Biochemist: What surface does the binder cover?

Structural biologist: A patch of strands, loops and short helices on bacterial pyridoxine/pyridoxamine 5'-phosphate oxidase, PdxH. Every structure and outcome here is a computed view of the interface, with nothing measured at the bench.

Biochemist: Here are the starting sequences.

Target: MNKQEMLTLMSANPAFYLATVDGDQLRVRGMLLYKADENGLIFHSGTMKEVYTQIQKNPKVECCFNDFKTGRQLRVRGQLEIVNDNALKDEIASHPSRAFLKPWKESGELSDFYETFAVFKMTDGVGVTWTMDTNFEPNVDVAL

Minibinder: EKIDVKLSPYEEFVLQAINDSLAPGEKQPYAKRERSDFKTDEEYLEYRKRVREAVRAFIDSNR

Folding the sequences together gives this model.
Amino acid sequence: MNKQEMLTLMSANPAFYLATVDGDQLRVRGMLLYKADENGLIFHSGTMKEVYTQIQKNPKVECCFNDFKTGRQLRVRGQLEIVNDNALKDEIASHPSRAFLKPWKESGELSDFYETFAVFKMTDGVGVTWTMDTNFEPNVDVAL
Amino acid sequence: EKIDVKLSPYEEFVLQAINDSLAPGEKQPYAKRERSDFKTDEEYLEYRKRVREAVRAFIDSNR
């Protein structure tokens, strides 16, 4: 797949697995992609989550997206930046796909949204596609 | 009630990821629950419909 096809696959399959490093231990959990475009990947978590601390200490990560309709897997590796931009946090929390974040922003009492809602961005992504047809072929890196 | 509000494997994954993204201390309205967690079939069905609606709304809005 080329860059645009990879961006399209991620946008259509926004639930993915994120691999992080915790010292010498690999960790994996599910994540929700907010946006994948020419400017990179954007997704989010909370500052109280273990994944946040792991990224702070080691920003190297890998994302695994699966498109089960076409039998394709996309792995995207790179480094995450923690984006401290309240306007972006507002944009994400007001997006129709993120209606479930509304209590977080409106609660105030449970936690300060701007201090606890964590936004990550990857701008140096390198994508690798897997399919059954290419199962025994070398990986081909594509700069995102 | 025998109405089956079934989620696909991918939809189940989206549901888990939504729950992982909730605010600290917030109730878990989308947590996976069994019929036995509810007093009536009607309450269980309403929970299942709400969960399915949230998952589908997320997928549709993210496309």

What do F13K and F58Y do together?

Structural biologist: Binder Phe13 lies on target Ala15, Phe16, Tyr17 and Gly30, and binder Phe58 on target Pro14, Leu32, Ser97, Arg98 and Phe100. Predicted binding is reduced. The variant cannot be placed reliably; added polarity at either largely nonpolar site may be responsible.

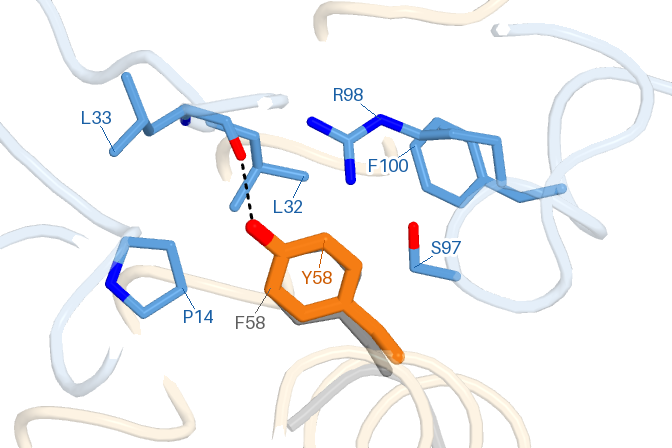
F58Y beside target Pro14, Leu32 and Phe100, with the old side chain gray, the new one orange and target residues blue. Only one of the repeated predictions is pictured each time, with dashes for its possible hydrogen bonds; the text counts only contacts that most of the models share.

Biochemist: And F58W alone?

Structural biologist: It replaces the same ring between target Pro14 and Phe100. Predicted affinity falls, and the pose is uncertain. The indole may be too bulky.

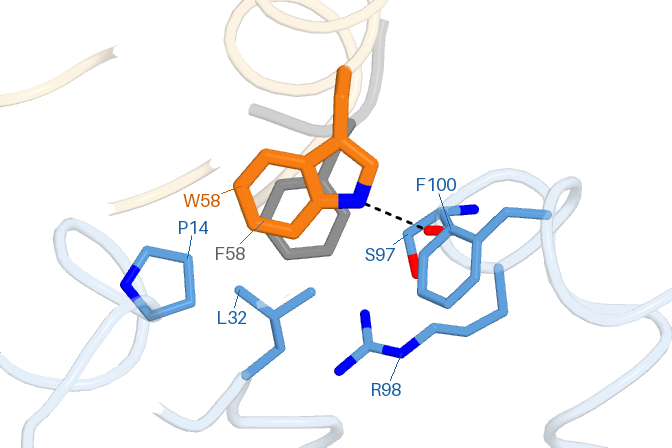
F58W with target Pro14, Leu32 and Arg98.

Biochemist: What about E1M with D20E?

Structural biologist: Binder Glu1 has no stable contact, while Asp20, in the first helix, makes a backbone hydrogen bond with target Lys49. Predicted affinity rises sharply, making this the current lead. Met1 stays free, but Glu20 packs against target Arg29, Met31 and Lys49, makes a backbone hydrogen bond with Ser45 and forms a salt bridge with Lys49. Its longer reach probably helps, though the substitutions aren't separated.

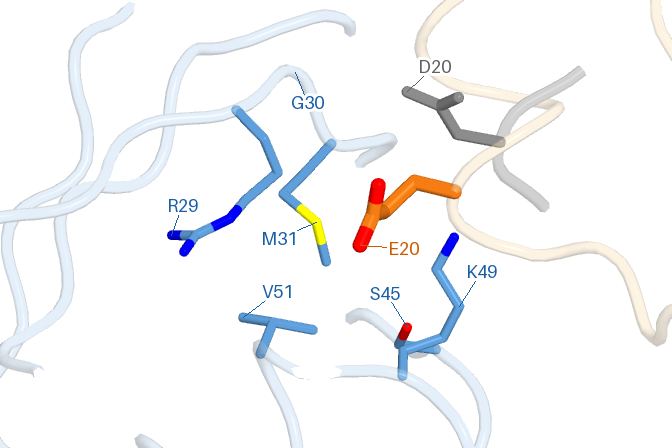
D20E with target Arg29, Met31 and Lys49.

Biochemist: Take F13N with E20A.

Structural biologist: These replace the binder's ring over target Tyr17 and its acid beside Lys49. Predicted binding is greatly reduced, with no dependable pose. Lost packing, lost charge pairing or both could explain it.

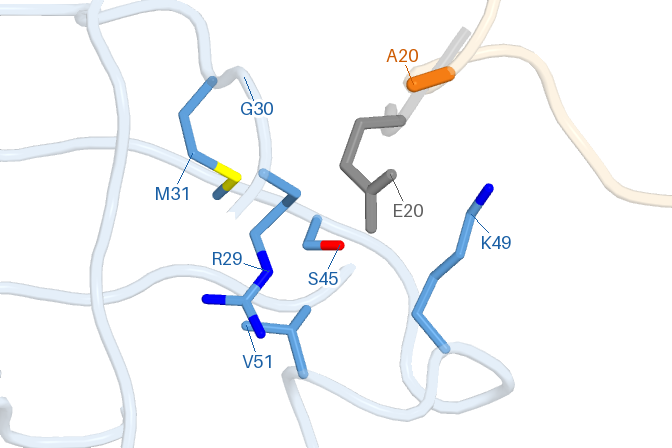
E20A with target Arg29, Ser45 and Lys49.

Biochemist: How about S21I with E26M?

Structural biologist: Binder Ser21 hydrogen-bonds to target His44, backbone included; loop residue Glu26 has no steady partner. Predicted affinity falls steeply. Ile21 packs on target Leu32 and His44, and Met26 on Pro103 and Trp104, but binder Glu20 loses its salt bridge and Ser45 bond. The new packing may not repay the lost polar contacts.

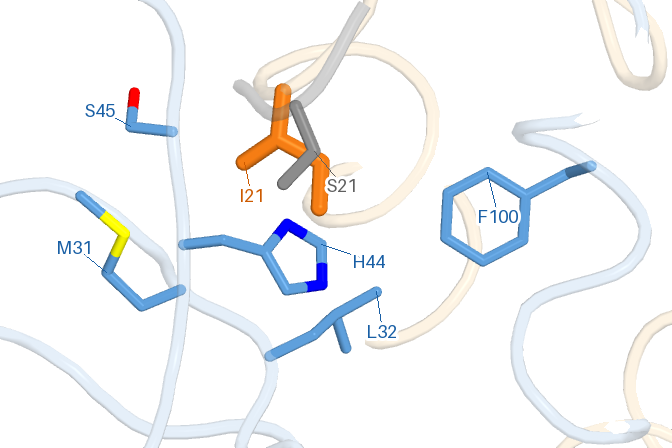
S21I with target Leu32, His44 and Ser45.

Biochemist: And I18Q with A57R?

Structural biologist: Binder Ile18 rests on target Leu32 and Phe100; Ala57, in the second helix, grazes Pro96 and Ser97. Predicted binding is much reduced. Gln18 keeps the same neighbours, Arg57 finds none, and the binder's loop loses contacts with target Phe100 and Pro103. An amide may suit that greasy spot poorly.

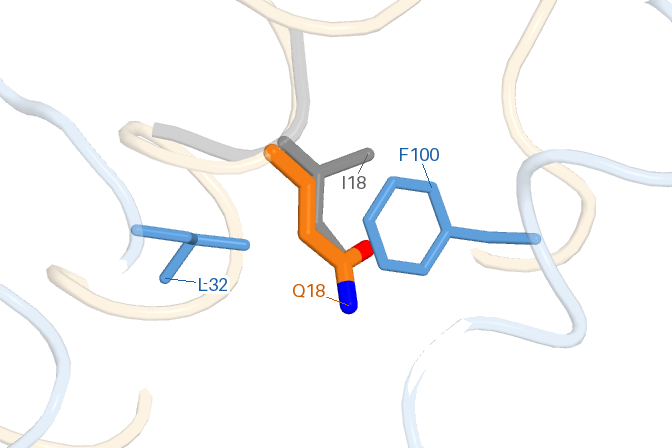
I18Q with target Leu32 and Phe100.

Biochemist: What happens with A23E and F58L?

Structural biologist: Binder Ala23 touches target Trp104, and Phe58 now contacts Pro14, Leu32, Ser97 and Arg98. Predicted affinity falls. Glu23 adds a hydrogen bond to target Ser111, while Leu58 trades Arg98 for Phe100. Leucine may fill the site less well, and binder residues 20 and 21 also lose hydrogen bonds.

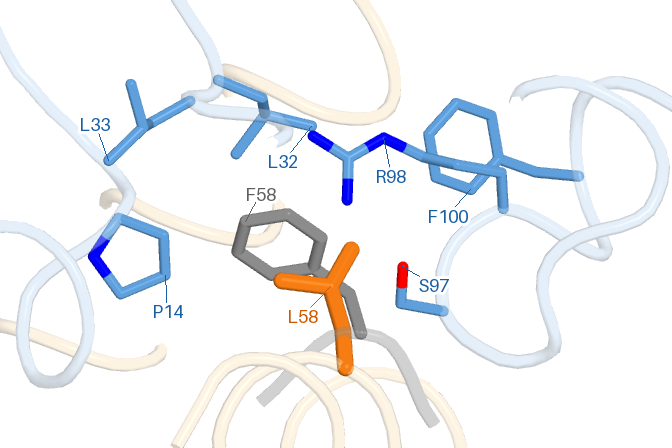
F58L with target Leu32, Arg98 and Phe100.

Biochemist: Consider E20K with P24W.

Structural biologist: Binder Glu20 pairs with target Lys49, and Pro24 sits against Met48. Predicted affinity drops a long way, and no convincing pose emerges. Target Arg29 and Lys49 could repel the lysine, though the bulky tryptophan might also interfere.

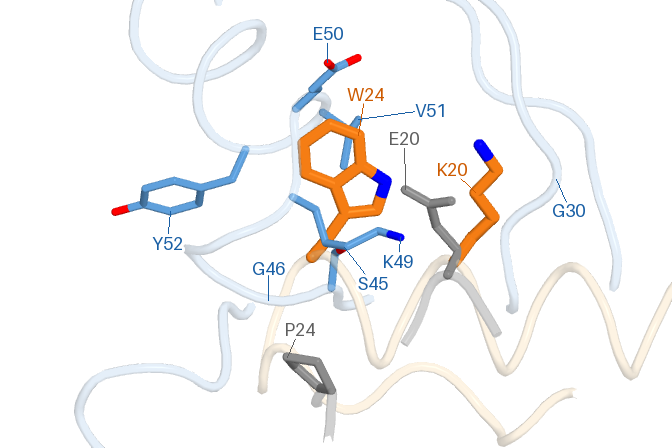
E20K and P24W, laid onto the earlier design's pose, with target Ser45, Lys49 and Glu50.

Biochemist: What of A23P with N62S?

Structural biologist: Binder Ala23 lies against target Trp104, and Asn62 against Pro14. Predicted binding is improved, so this becomes the current lead. Pro23 touches both Met48 and Trp104 of the target, and Ser62 keeps Pro14. Binder Glu20 and Leu22 gain backbone hydrogen bonds with target Lys49, although the salt bridge and Ser21's bond to the target His44 backbone go. Proline may steady the loop, but serine could contribute too.

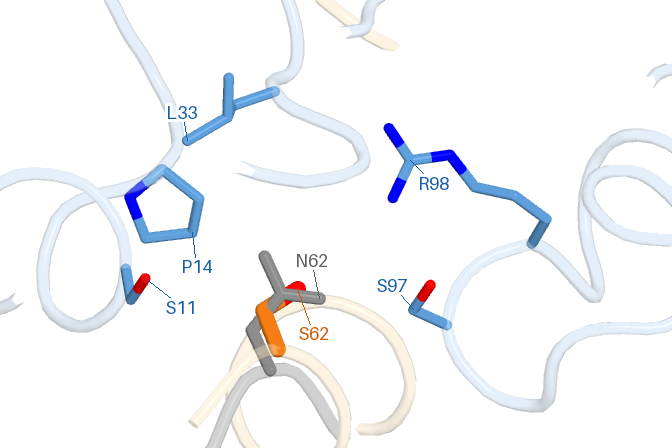
N62S with target Pro14, Ser97 and Arg98.

Biochemist: And Y30G with S61G?

Structural biologist: Binder Tyr30 packs on target Phe100, and Ser61 on Pro96 and Ser97. Predicted binding is sharply reduced. Gly30 loses contact, and Gly61 only brushes target residues 95 to 97. Glycines probably cost both packing and rigidity.

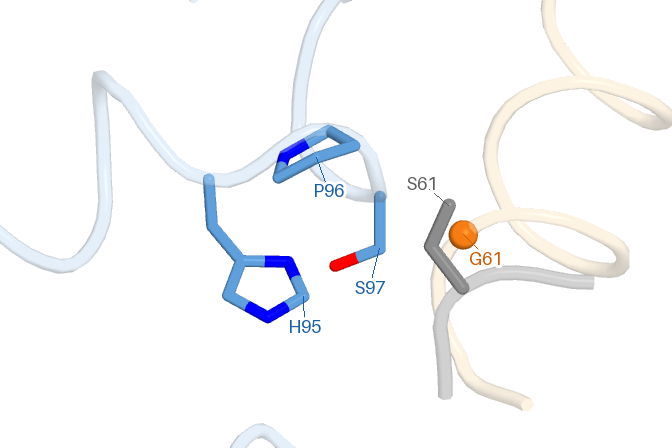
S61G with target His95, Pro96 and Ser97.

Biochemist: How does A57Y with R63S fare?

Structural biologist: Binder Ala57 skims target Pro96 and Ser97, while Arg63 sits near the like-charged target Lys69. Predicted affinity falls markedly. Tyr57 packs on Pro96 and Ser63 is free, but binder Phe58 loses target Arg98 and Ser62 loses Pro14. The ring may displace the second helix.

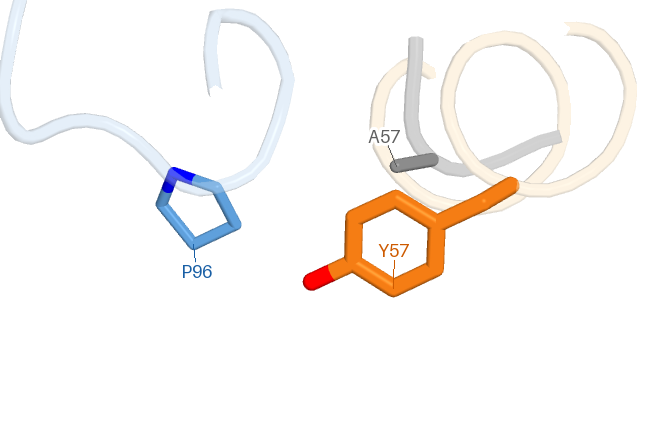
A57Y with target Pro96.

Biochemist: What about A17M with P24L?

Structural biologist: Binder Ala17 fits against target Met31 and Leu32; Pro24 just reaches Met48 and Lys49. Predicted binding is reduced. Met17 contacts target Gly30 and Leu32, and Leu24 finds Pro103 and Leu110, but binder Phe13 and Ile18 lose packing. Methionine may prop the first helix away.

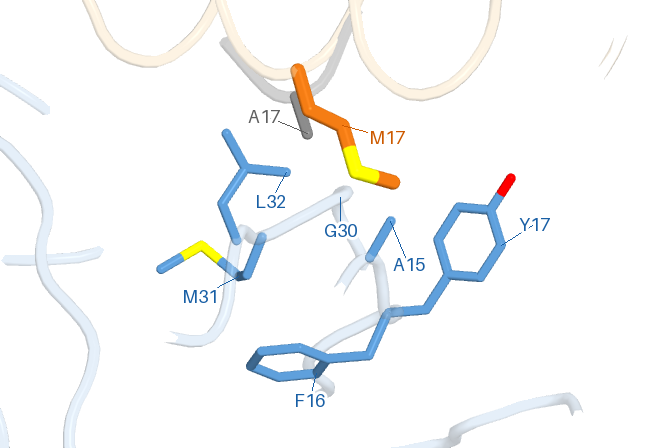
A17M with target Gly30, Met31 and Leu32.

Biochemist: And F13L with Y30F?

Structural biologist: Binder Phe13 spans target residues 15 to 17 and Gly30, while Tyr30 meets Phe100. Predicted affinity falls. Binder Phe30 keeps that contact, but Leu13 holds only target Ala15 and Tyr17, suggesting that a flat ring covers these strands better.

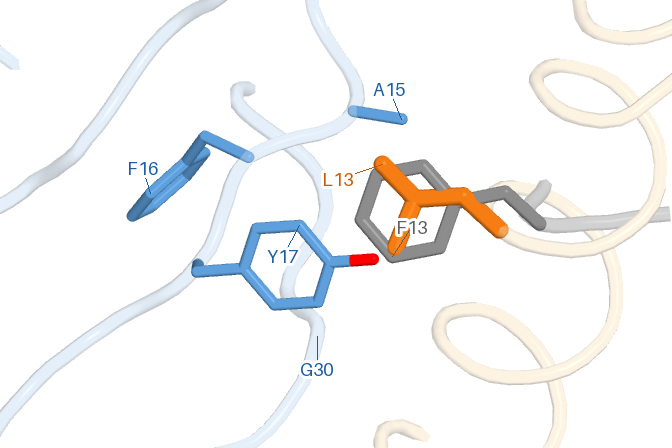
F13L with target Ala15, Phe16, Tyr17 and Gly30.

Biochemist: What does S21I do by itself?

Structural biologist: In the current lead, binder Ser21 only grazes its target neighbours, including Leu32 and His44. Predicted affinity rises, and the variant takes over as the current lead. Ile21 packs against both, apparently filling spare room. The earlier loss with this substitution may reflect E26M, or the hydrogen bonds serine then had to give up.

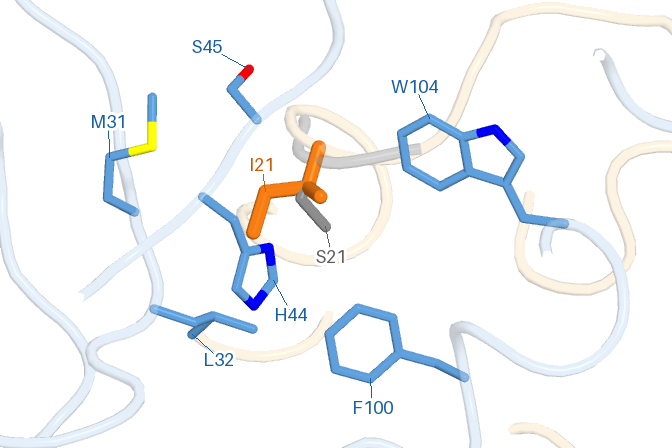
S21I with target Leu32, His44 and Phe100.

Biochemist: And F58W on this background?

Structural biologist: Binder Phe58 still touches target Pro14, Leu32, Ser97 and Arg98. Predicted binding is strongly reduced. Trp58 gains target Phe100 and a hydrogen bond to the Ser97 backbone, but loses Pro14 and Arg98. The site seems shaped for phenylalanine.

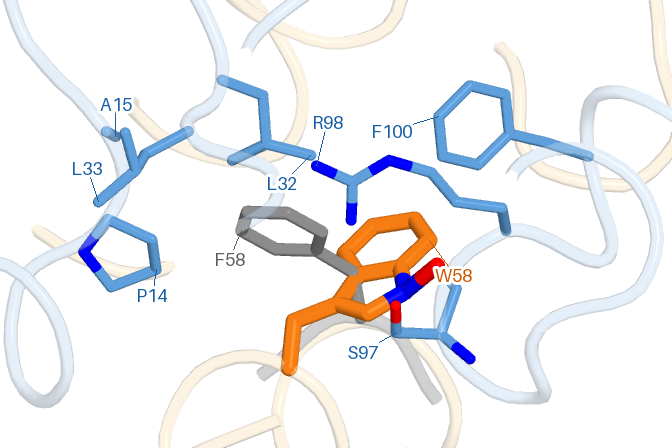
F58W with target Pro14, Ser97 and Phe100.

Biochemist: What about S62Q?

Structural biologist: Binder Ser62 rests on target Pro14. Predicted affinity falls substantially. Gln62 keeps that contact, while distant binder Leu22 loses target Lys49 and Trp104, and Glu20 regains its salt bridge. The local contacts don't explain so large a drop.

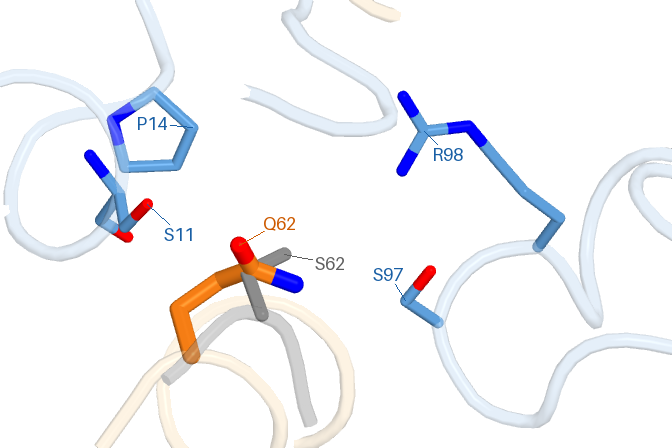
S62Q with target Pro14, Ser97 and Arg98.

Biochemist: And Y10N with S62W?

Structural biologist: Binder Tyr10 packs on target Ala15 and hydrogen-bonds to its backbone; Ser62 touches Pro14. Predicted binding is heavily reduced. Trp62 spreads over target Ser11, Pro14, Leu33 and Tyr34, but Asn10 has no stable partner. The lost anchor, bulk at 62 or both may be the cause.

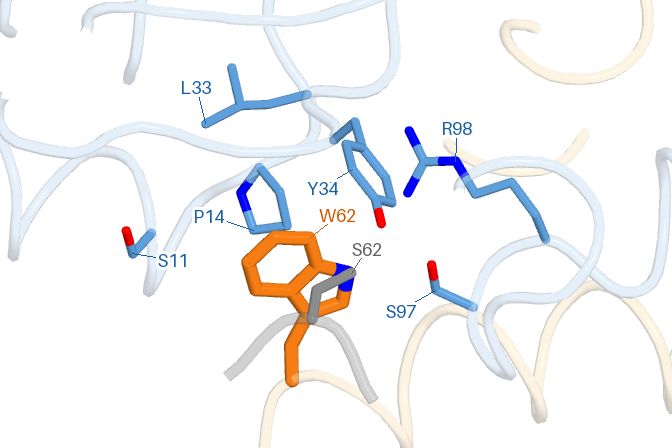
S62W with target Ser11, Pro14, Leu33 and Tyr34.

Biochemist: How about P23L with A57Q?

Structural biologist: Binder Pro23 nestles against target Met48, Trp104 and Leu110, and Ala57 lightly touches Pro96 and Ser97. Predicted affinity falls steeply, and the placement becomes unreliable. A looser loop or crowding at 57 could be responsible.

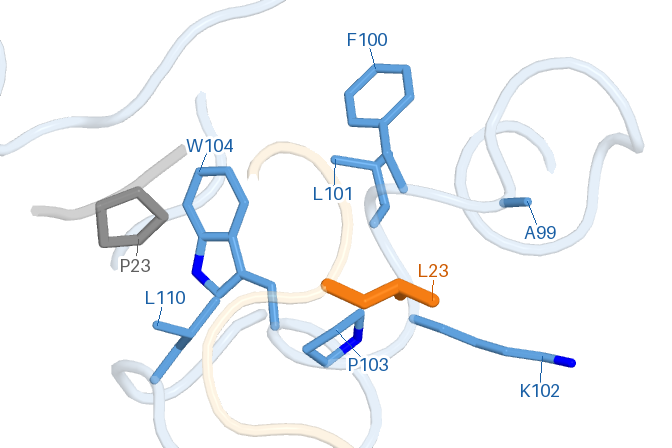
P23L, laid onto the earlier design's pose, with target Pro103, Trp104 and Leu110.

Biochemist: Which design is best overall?

Structural biologist: The one carrying E1M, D20E, S21I, A23P and N62S. Its interface is confidently modelled, and predicted binding is greatly improved over the start.

Final sequence: MKIDVKLSPYEEFVLQAINEILPPGEKQPYAKRERSDFKTDEEYLEYRKRVREAVRAFIDSSR

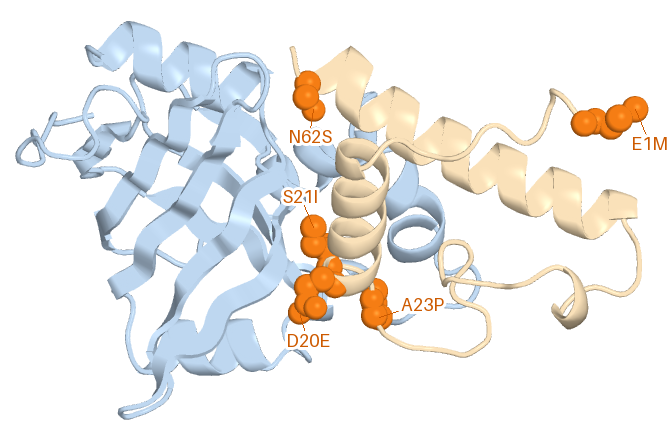
The final complex, with the target pale blue, the binder pale orange and side chains that differ from the start as orange spheres.

Biochemist: So what does this target want?

Structural biologist: Along the binder's first helix, the predictions favor Tyr10 and Phe13 over the target strand around Ala15, and a small Ala17 with hydrophobic Ile18 and Ile21 on the Leu32, His44 and Phe100 surface. They favor glutamate at 20, near target Arg29 and Lys49. In the binder's loop, Leu22, Pro23 and an aromatic at 30 cover the patch around target Phe100 and Trp104. On the second helix, they favor Phe58 against target Pro14 and Leu32, flanked by small residues at 57, 61 and 62.

They disfavor tryptophan at 58 and glutamine at 62. Less certainly, because those substitutions come in pairs, they disfavor polar residues at 13 or 18, losing the acid at 20, bulk at 17 or 57, and glycine at 30 or 61. New contacts often come at the expense of existing ones, so judge each substitution by the whole interface.